Side-chain replacements in a minibinder for a sunflower mTERF protein

The site poses a problem of mixed chemistry: aromatic and aliphatic side chains lie alongside a glutamine and several basic residues, so a binder has both greasy and polar groups to accommodate. The target is a putative mitochondrial transcription termination factor (mTERF) from Helianthus annuus, possibly a single domain of it.

Target sequence: MRFLQDVGFSVVESRRVCGRFPAIFGYGIENNLRPKYFYLVRDMKRDGREEVNKFPQYFGFSLEKRIKVRHLHLKMRNVDREVPLNRMLLWSDQRFYKKWK

Starting binder, 91 residues: SKEAAKTRRRLSLLDEAQALIDAIDDSDDKDDIKDNAKRLRKVKADIIKEFDEFVKTADLSNKDQVSLFFLLDTKALEIQDVLDEVEDDNN

This is the structural model for those sequences.
Amino acid sequence: MRFLQDVGFSVVESRRVCGRFPAIFGYGIENNLRPKYFYLVRDMKRDGREEVNKFPQYFGFSLEKRIKVRHLHLKMRNVDREVPLNRMLLWSDQRFYKKWK
Amino acid sequence: SKEAAKTRRRLSLLDEAQALIDAIDDSDDKDDIKDNAKRLRKVKADIIKEFDEFVKTADLSNKDQVSLFFLLDTKALEIQDVLDEVEDDNN
């Protein structure tokens, strides 16, 4: 997938991400994948390559309804940098908000 | 139809997994948690089996199929995270 290479992934890394999460091909680059990657790097201030290699399913979550909402919730509690993306995004609302009231 | 039945089964497994996760999270009883974790392991195996079958024929240009792929994949990951927590708490 060229998008991943455009943002700095190697060919090998891109193949591994696409092999682990092939649904990535079902999302538009400019209107979906790129805004999500920029939010991860610029707003969440994470190492985008490292985080996506660990958790490629990141791209499947809604930017507005899941990623931003949960990121900002954790940021108000000063734990946004400490919580792994999988716990931030995978857990149901009940489980997430019970853990980080 | 056969396809509708497969979809209903896949969605039913997702609902069952979530109900078991909720039961584990809401319980203080170690024996109840162990019972529900055992059931959750079986549901995880069934989800993985359905996911593997689904992947063989999935059309990723179809939005509904992309959504179902995502739901099965992420539920299996969430289940493993819950089961790992249960294993750690047993020590």

All structures and binding effects here are computed, and none is measured. The binder initially meets the target through its third helix, the preceding loop and part of its first helix. Each trial modifies the running best, at first the starting design. Replaced residues always belong to the binder, and the partners they touch to the target.

1. E78M+V82W. In the third helix, Glu78 packs against target Leu90 and Trp91 and hydrogen-bonds to the Ser92 backbone, while Val82 rests on Arg95. Owing to this pair, the predicted complex weakens. Met78 keeps only Leu90, and Trp82 finds no partner beyond Arg95. Binder Asp25 and Asp26 also lose their salt bridges to target Arg95 and Lys98. The added nonpolar bulk probably fails to repay the lost polar contacts.

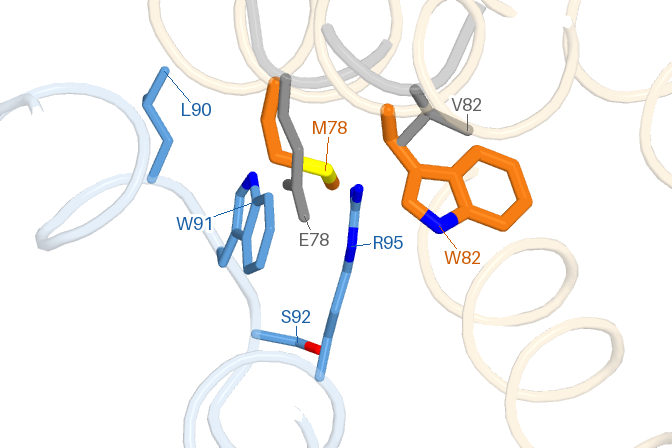
E78M+V82W near target Leu90, Trp91, Ser92 and Arg95, with old side chains gray, new ones orange and target residues blue. The close-ups each come from a single predicted structure, whose polar contacts are dashed; only those that persist from model to model count as bonds in the text.

2. V66I+L77Y. Val66, early in the third helix, touches target Tyr27; Leu77, midway along, lies against Gln57 and Leu90. When these replacements are modeled, the complex is strongly destabilized. Ile66 shifts to Gly26, Tyr77 keeps the leucine's partners, and binder Glu78 loses its hydrogen bond to Ser92. The larger side chains may displace the helix, though the contacts hardly explain so large a loss.

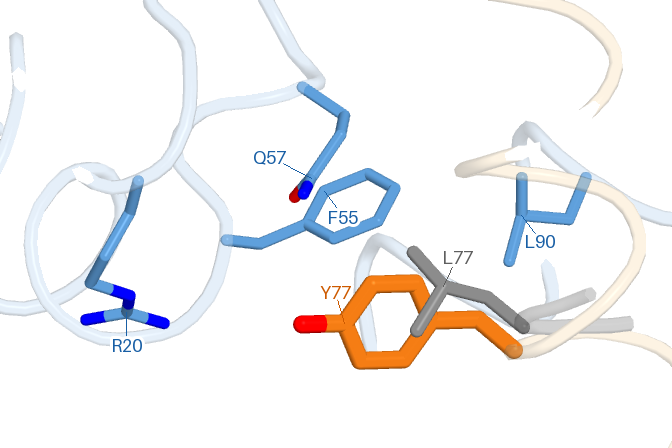
L77Y with target Arg20, Phe55, Gln57 and Leu90.

3. F70V+L77D. Phe70, in the third helix, sits against target Phe21, Gly60 and Phe61, and Leu77 against Gln57 and Leu90. Versus the running best, the variant is predicted to bind far worse. Val70 falls short of Phe61, and Asp77 trades its packing for a hydrogen bond to Gln57. Both remove hydrophobic cover, and a carboxylate is probably costly to bury beside Leu90.

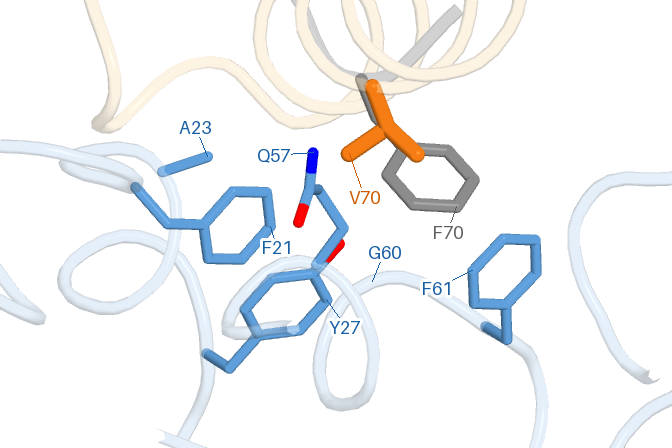
F70V with target Phe21, Gly60, Phe61 and their neighbors.

4. Q18Y+D73Y. Gln18, in the first helix, only grazes target Ser92, whereas Asp73, in the third, packs against Gln57 and hydrogen-bonds to it. Following these replacements, computed binding is sharply reduced. The binder can no longer be placed reliably, so there are no new contacts to interpret. Losing the short carboxylate at Gln57 is a plausible cause, but Tyr18 may contribute.

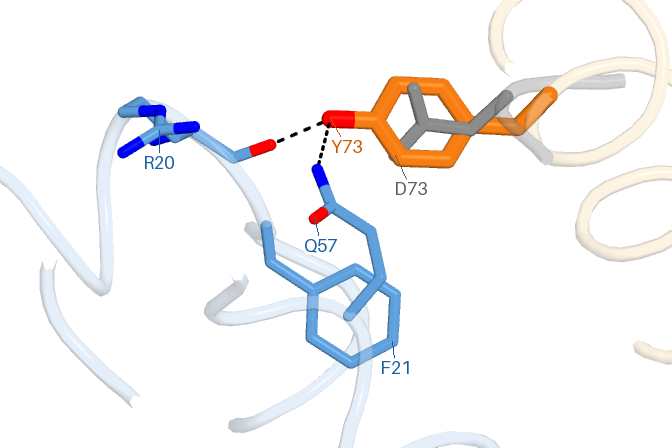
D73Y with target Arg20, Phe21 and Gln57.

5. F70S+V82W. Phe70 spans target Phe21, Gly60 and Phe61, and Val82 leans on Arg95. Grafting this pair onto the running best greatly loosens its predicted grip. Ser70 touches only Phe21; Trp82 stays on Arg95, which binder Asp25 again releases. A small hydroxyl side chain likely leaves the target's aromatic patch underfilled, although the tryptophan may carry its own cost.

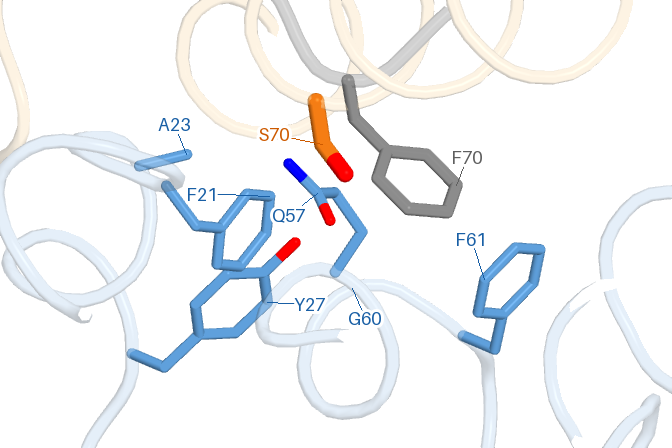
F70S with target Phe21, Gly60, Phe61 and nearby residues.

6. I21R+D73N. Ile21, in the first helix, brushes target Arg95, and Asp73 is hydrogen-bonded to Gln57. This variant, set against the running best, is a much weaker binder in the prediction. No dependable bound arrangement emerges. Asparagine preserves the aspartate's size, so charge or hydrogen-bond acceptance may matter at 73. Alternatively, the new arginine may be repelled by Arg95.

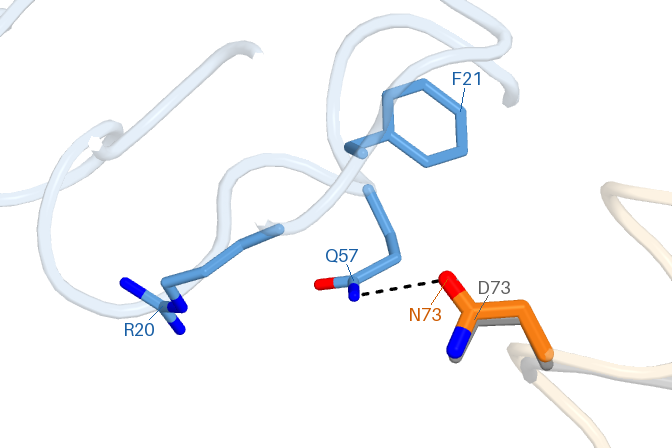
D73N with target Arg20, Phe21 and Gln57.

7. V66H+E85T. Val66 contacts target Tyr27, while Glu85, late in the third helix, forms salt bridges with Arg87 and Arg95. Owing to these replacements, the modeled complex strengthens. His66 both packs on Tyr27 and hydrogen-bonds to it, and Thr85 hydrogen-bonds to Arg87. Arg95 now pairs with binder Glu78 and packs against binder Ile21, though Glu78 gives up Ser92. A polar ring plausibly suits the tyrosine, and Glu78 may make up for the removed charge. Both replacements are carried forward, with their separate shares unknown.

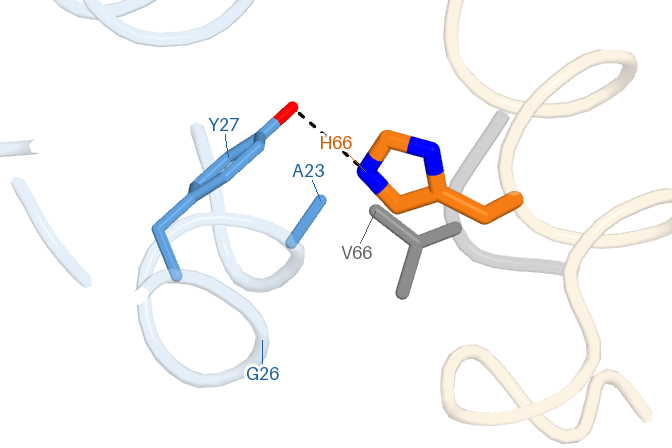
V66H with target Ala23, Gly26 and Tyr27.

8. D26Q+F70S. Asp26, in the first helix, forms a salt bridge with target Lys98, and Phe70 still covers Phe21, Gly60 and Phe61. When the pair is modeled, the complex is severely destabilized. The binder's position becomes too uncertain to assign contacts. Ser70 has now accompanied a large loss with different companion replacements, which suggests a need for the ring, though the missing charge may add to the damage.

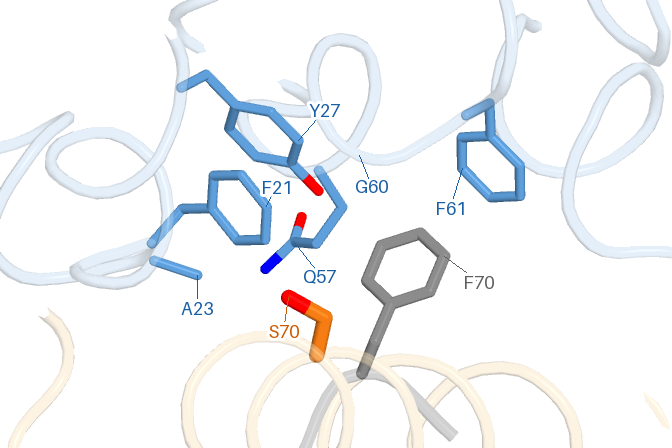
F70S amid target Phe21, Tyr27, Gly60 and Phe61.

9. L60A+D81N. Leu60, in the loop, touches target Ala23, and Asp81, in the third helix, now pairs with Arg87. Versus the running best, this combination is expected to bind much worse. Ala60 merely skims Gly26, and Asn81 hydrogen-bonds to Trp91 in place of the salt bridge. Binder Thr85 also loses Arg87. The likely cost is reduced packing at one end of the interface and an unpartnered arginine at the other.

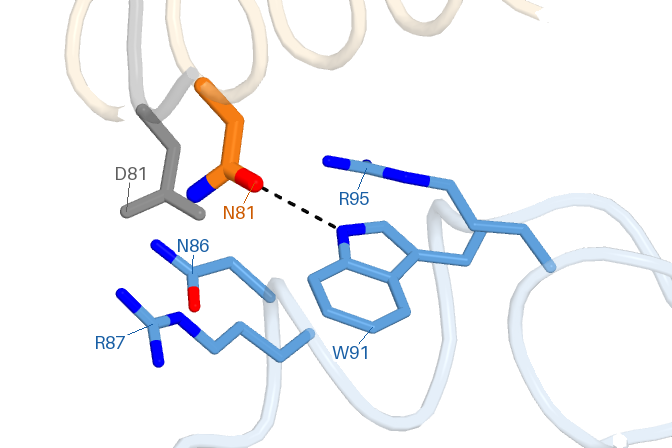
D81N with target Asn86, Arg87, Trp91 and Arg95.

10. I21V+E78Q. Ile21 packs against target Arg95, while Glu78 forms a salt bridge with that arginine and lies on Leu90 and Trp91. Following these conservative replacements, predicted binding is greatly reduced. Val21 makes no lasting contact, and Gln78 only brushes its neighbors. Removing a carbon from one side chain and the charge from the other seems to release Arg95 from both.

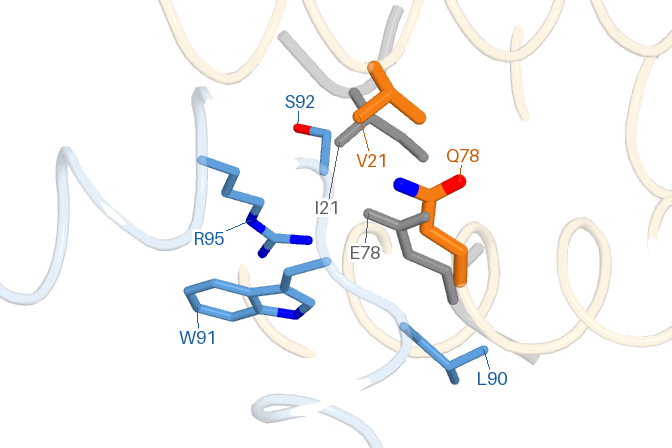
I21V+E78Q with target Leu90, Trp91, Ser92 and Arg95.

11. A58V+T74V. Ala58, in the loop, has no persistent target contact; Thr74, in the third helix, packs against Gln57 and Leu90. Grafting these onto the running best improves its computed grip. Val74 keeps both partners and adds Phe61, probably because a methyl suits this greasy spot better than a hydroxyl. Val58 stays off the target, yet nearby binder Leu60 gains Phe25 and Gly26, so an indirect effect through the loop is possible. Binder Asp25 switches from Arg95 to Lys98, and His66 loses its hydrogen bond to Tyr27. Both replacements are carried forward.

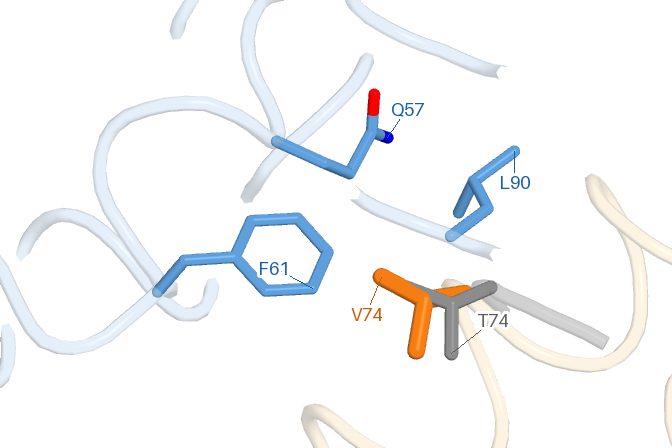
T74V with target Gln57, Phe61 and Leu90.

12. D22P+L60E. Asp22, in the first helix, lightly touches target Ser92, Gln94 and Arg95, and Leu60 lies across Ala23, Phe25 and Gly26. The variant, set against the running best, is predicted to be a far weaker binder. Neither new residue holds a contact, and binder Ile21 and Asp25 lose Arg95 and Lys98, respectively. Proline may distort the helix, while glutamate is poorly matched to the nonpolar surface that leucine covered.

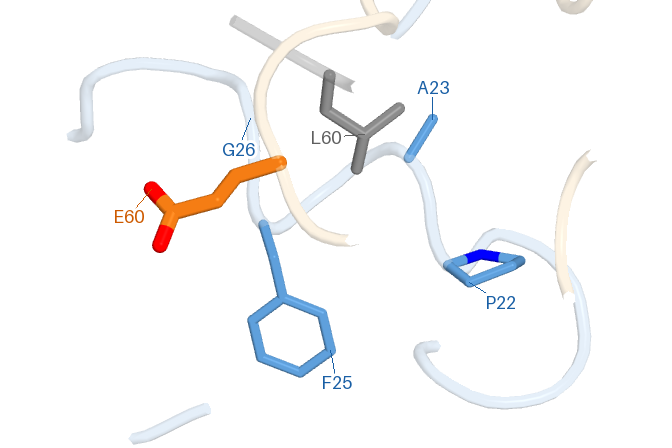
L60E with target Pro22, Ala23, Phe25 and Gly26.

13. F69T+E78R. Phe69, in the third helix, covers target Pro22 and Ala23, and Glu78 engages Leu90, Trp91 and Arg95. Owing to this pair, the computed complex weakens greatly. Thr69 retains only Ala23. Arg78 packs on Leu90 and hydrogen-bonds to its backbone, but loses Trp91 and the salt bridge, and binder Asp25 and Asp26 both leave Lys98. Charge reversal beside Arg95 and loss of a ring against proline are both plausible penalties.

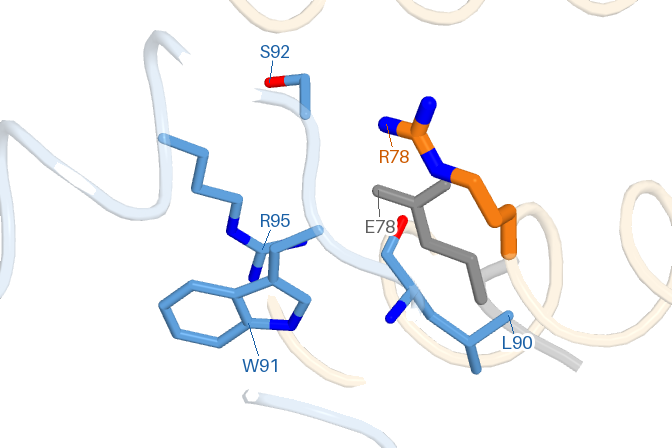
E78R with target Leu90, Trp91, Ser92 and Arg95.

14. H66V+E78D. His66 now hydrogen-bonds to the backbone of target Ala23 and packs against Ala23, Gly26 and Tyr27; Glu78 contacts Leu90, Trp91 and Arg95. When these replacements are modeled, the complex is markedly destabilized. Val66 keeps only Tyr27, and binder Leu60 slips off Ala23 and Gly26. Asp78 preserves the salt bridge but misses Trp91. Length may therefore matter alongside charge at 78, though removing the histidine could also explain the loss.

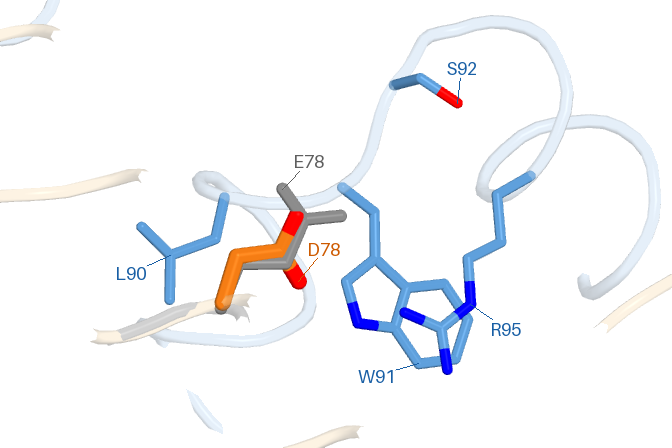
E78D with target Leu90, Trp91, Ser92 and Arg95.

15. L60I+H66D. Leu60 covers target Ala23, Phe25 and Gly26, next to His66 on Ala23, Gly26 and Tyr27. Versus the running best, the variant binds far worse in the model. Ile60 touches Pro22 instead, Asp66 has no stable partner, and binder Val74 loses Phe61. Aspartate can neither donate the backbone hydrogen bond nor offer a ring, and isoleucine's earlier branch may fit this surface less well.

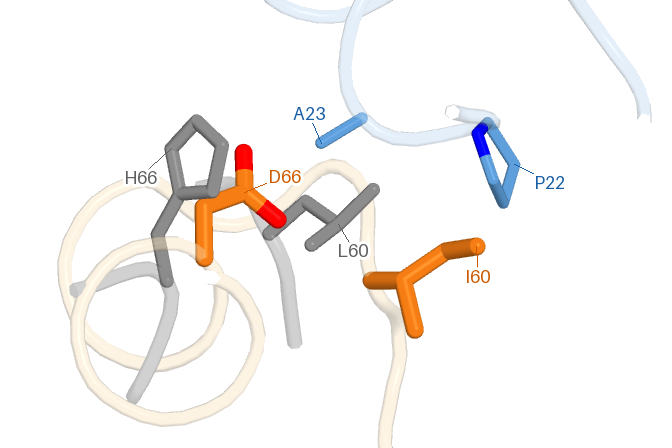
L60I+H66D near target Pro22 and Ala23, with the old binder superimposed on the new pose.

16. D26N+H66N. Asp26 pairs with target Lys98, and His66 combines its bond to the Ala23 backbone with packing on Ala23, Gly26 and Tyr27. Following these replacements, predicted binding is steeply reduced. Asn26 hydrogen-bonds to Lys98 without the charge. Asn66 keeps the backbone bond but none of the packing, and binder Leu60 loses Phe25 and Gly26. Hydrogen bonds alone appear insufficient to replace the ring and the salt bridge together.

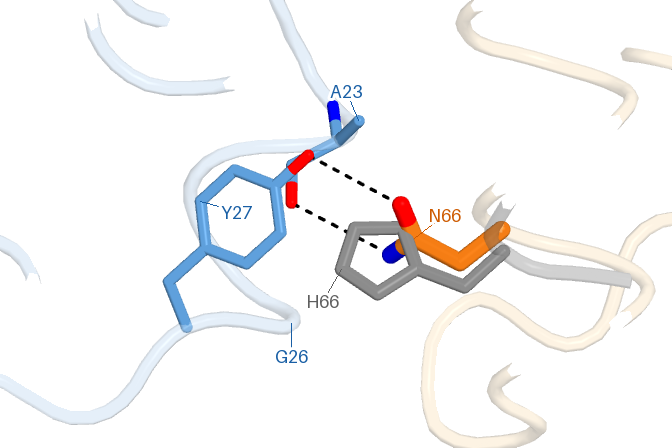
H66N with target Ala23, Gly26 and Tyr27.

The best design overall comes from trial 11 and carries A58V+V66H+T74V+E85T. It is predicted to bind better than the starting design, with a confidently modeled interface.

Final binder: SKEAAKTRRRLSLLDEAQALIDAIDDSDDKDDIKDNAKRLRKVKADIIKEFDEFVKTVDLSNKDQHSLFFLLDVKALEIQDVLDTVEDDNN

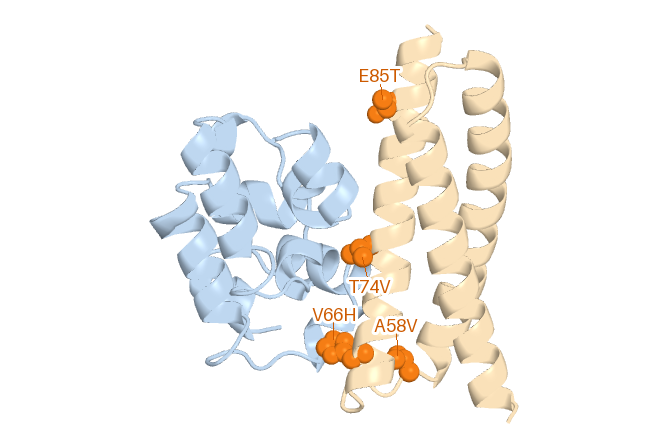
The whole final complex, with the target pale blue, the binder pale orange and side chains that differ from the start as orange spheres.

Because replacements come in pairs, preferences at single positions remain inferences. The predictions favor a hydrophobic center: binder Phe70 against target Phe21, Gly60 and Phe61, Val74 against Phe61 and Leu90, and Leu77 against Phe55 and Leu90, with binder Asp73 hydrogen-bonding to target Gln57. At one end, they favor binder Leu60 and Phe69 covering the target's Pro22 to Gly26 stretch, and a ring at 66 that can both pack and donate a hydrogen bond, as histidine does.

At the basic end, they favor binder Glu78, with the length to reach target Trp91 and the charge to pair with Arg95, supported by binder Ile21. Binder Asp81 and Thr85 serve target Arg87, and binder Asp25 and Asp26 serve Lys98. Not every salt bridge is needed, since the final design does without those of Glu85.

The predictions argue against shrinking the binder's rings at 66, 69 and 70, placing carboxylates at 60, 66 or 77, or neutralizing the acids at 26, 73, 78 and 81. Large aromatics at 73, 77 and 82, and proline or arginine at the first-helix positions tried, likewise appear only in variants expected to bind worse.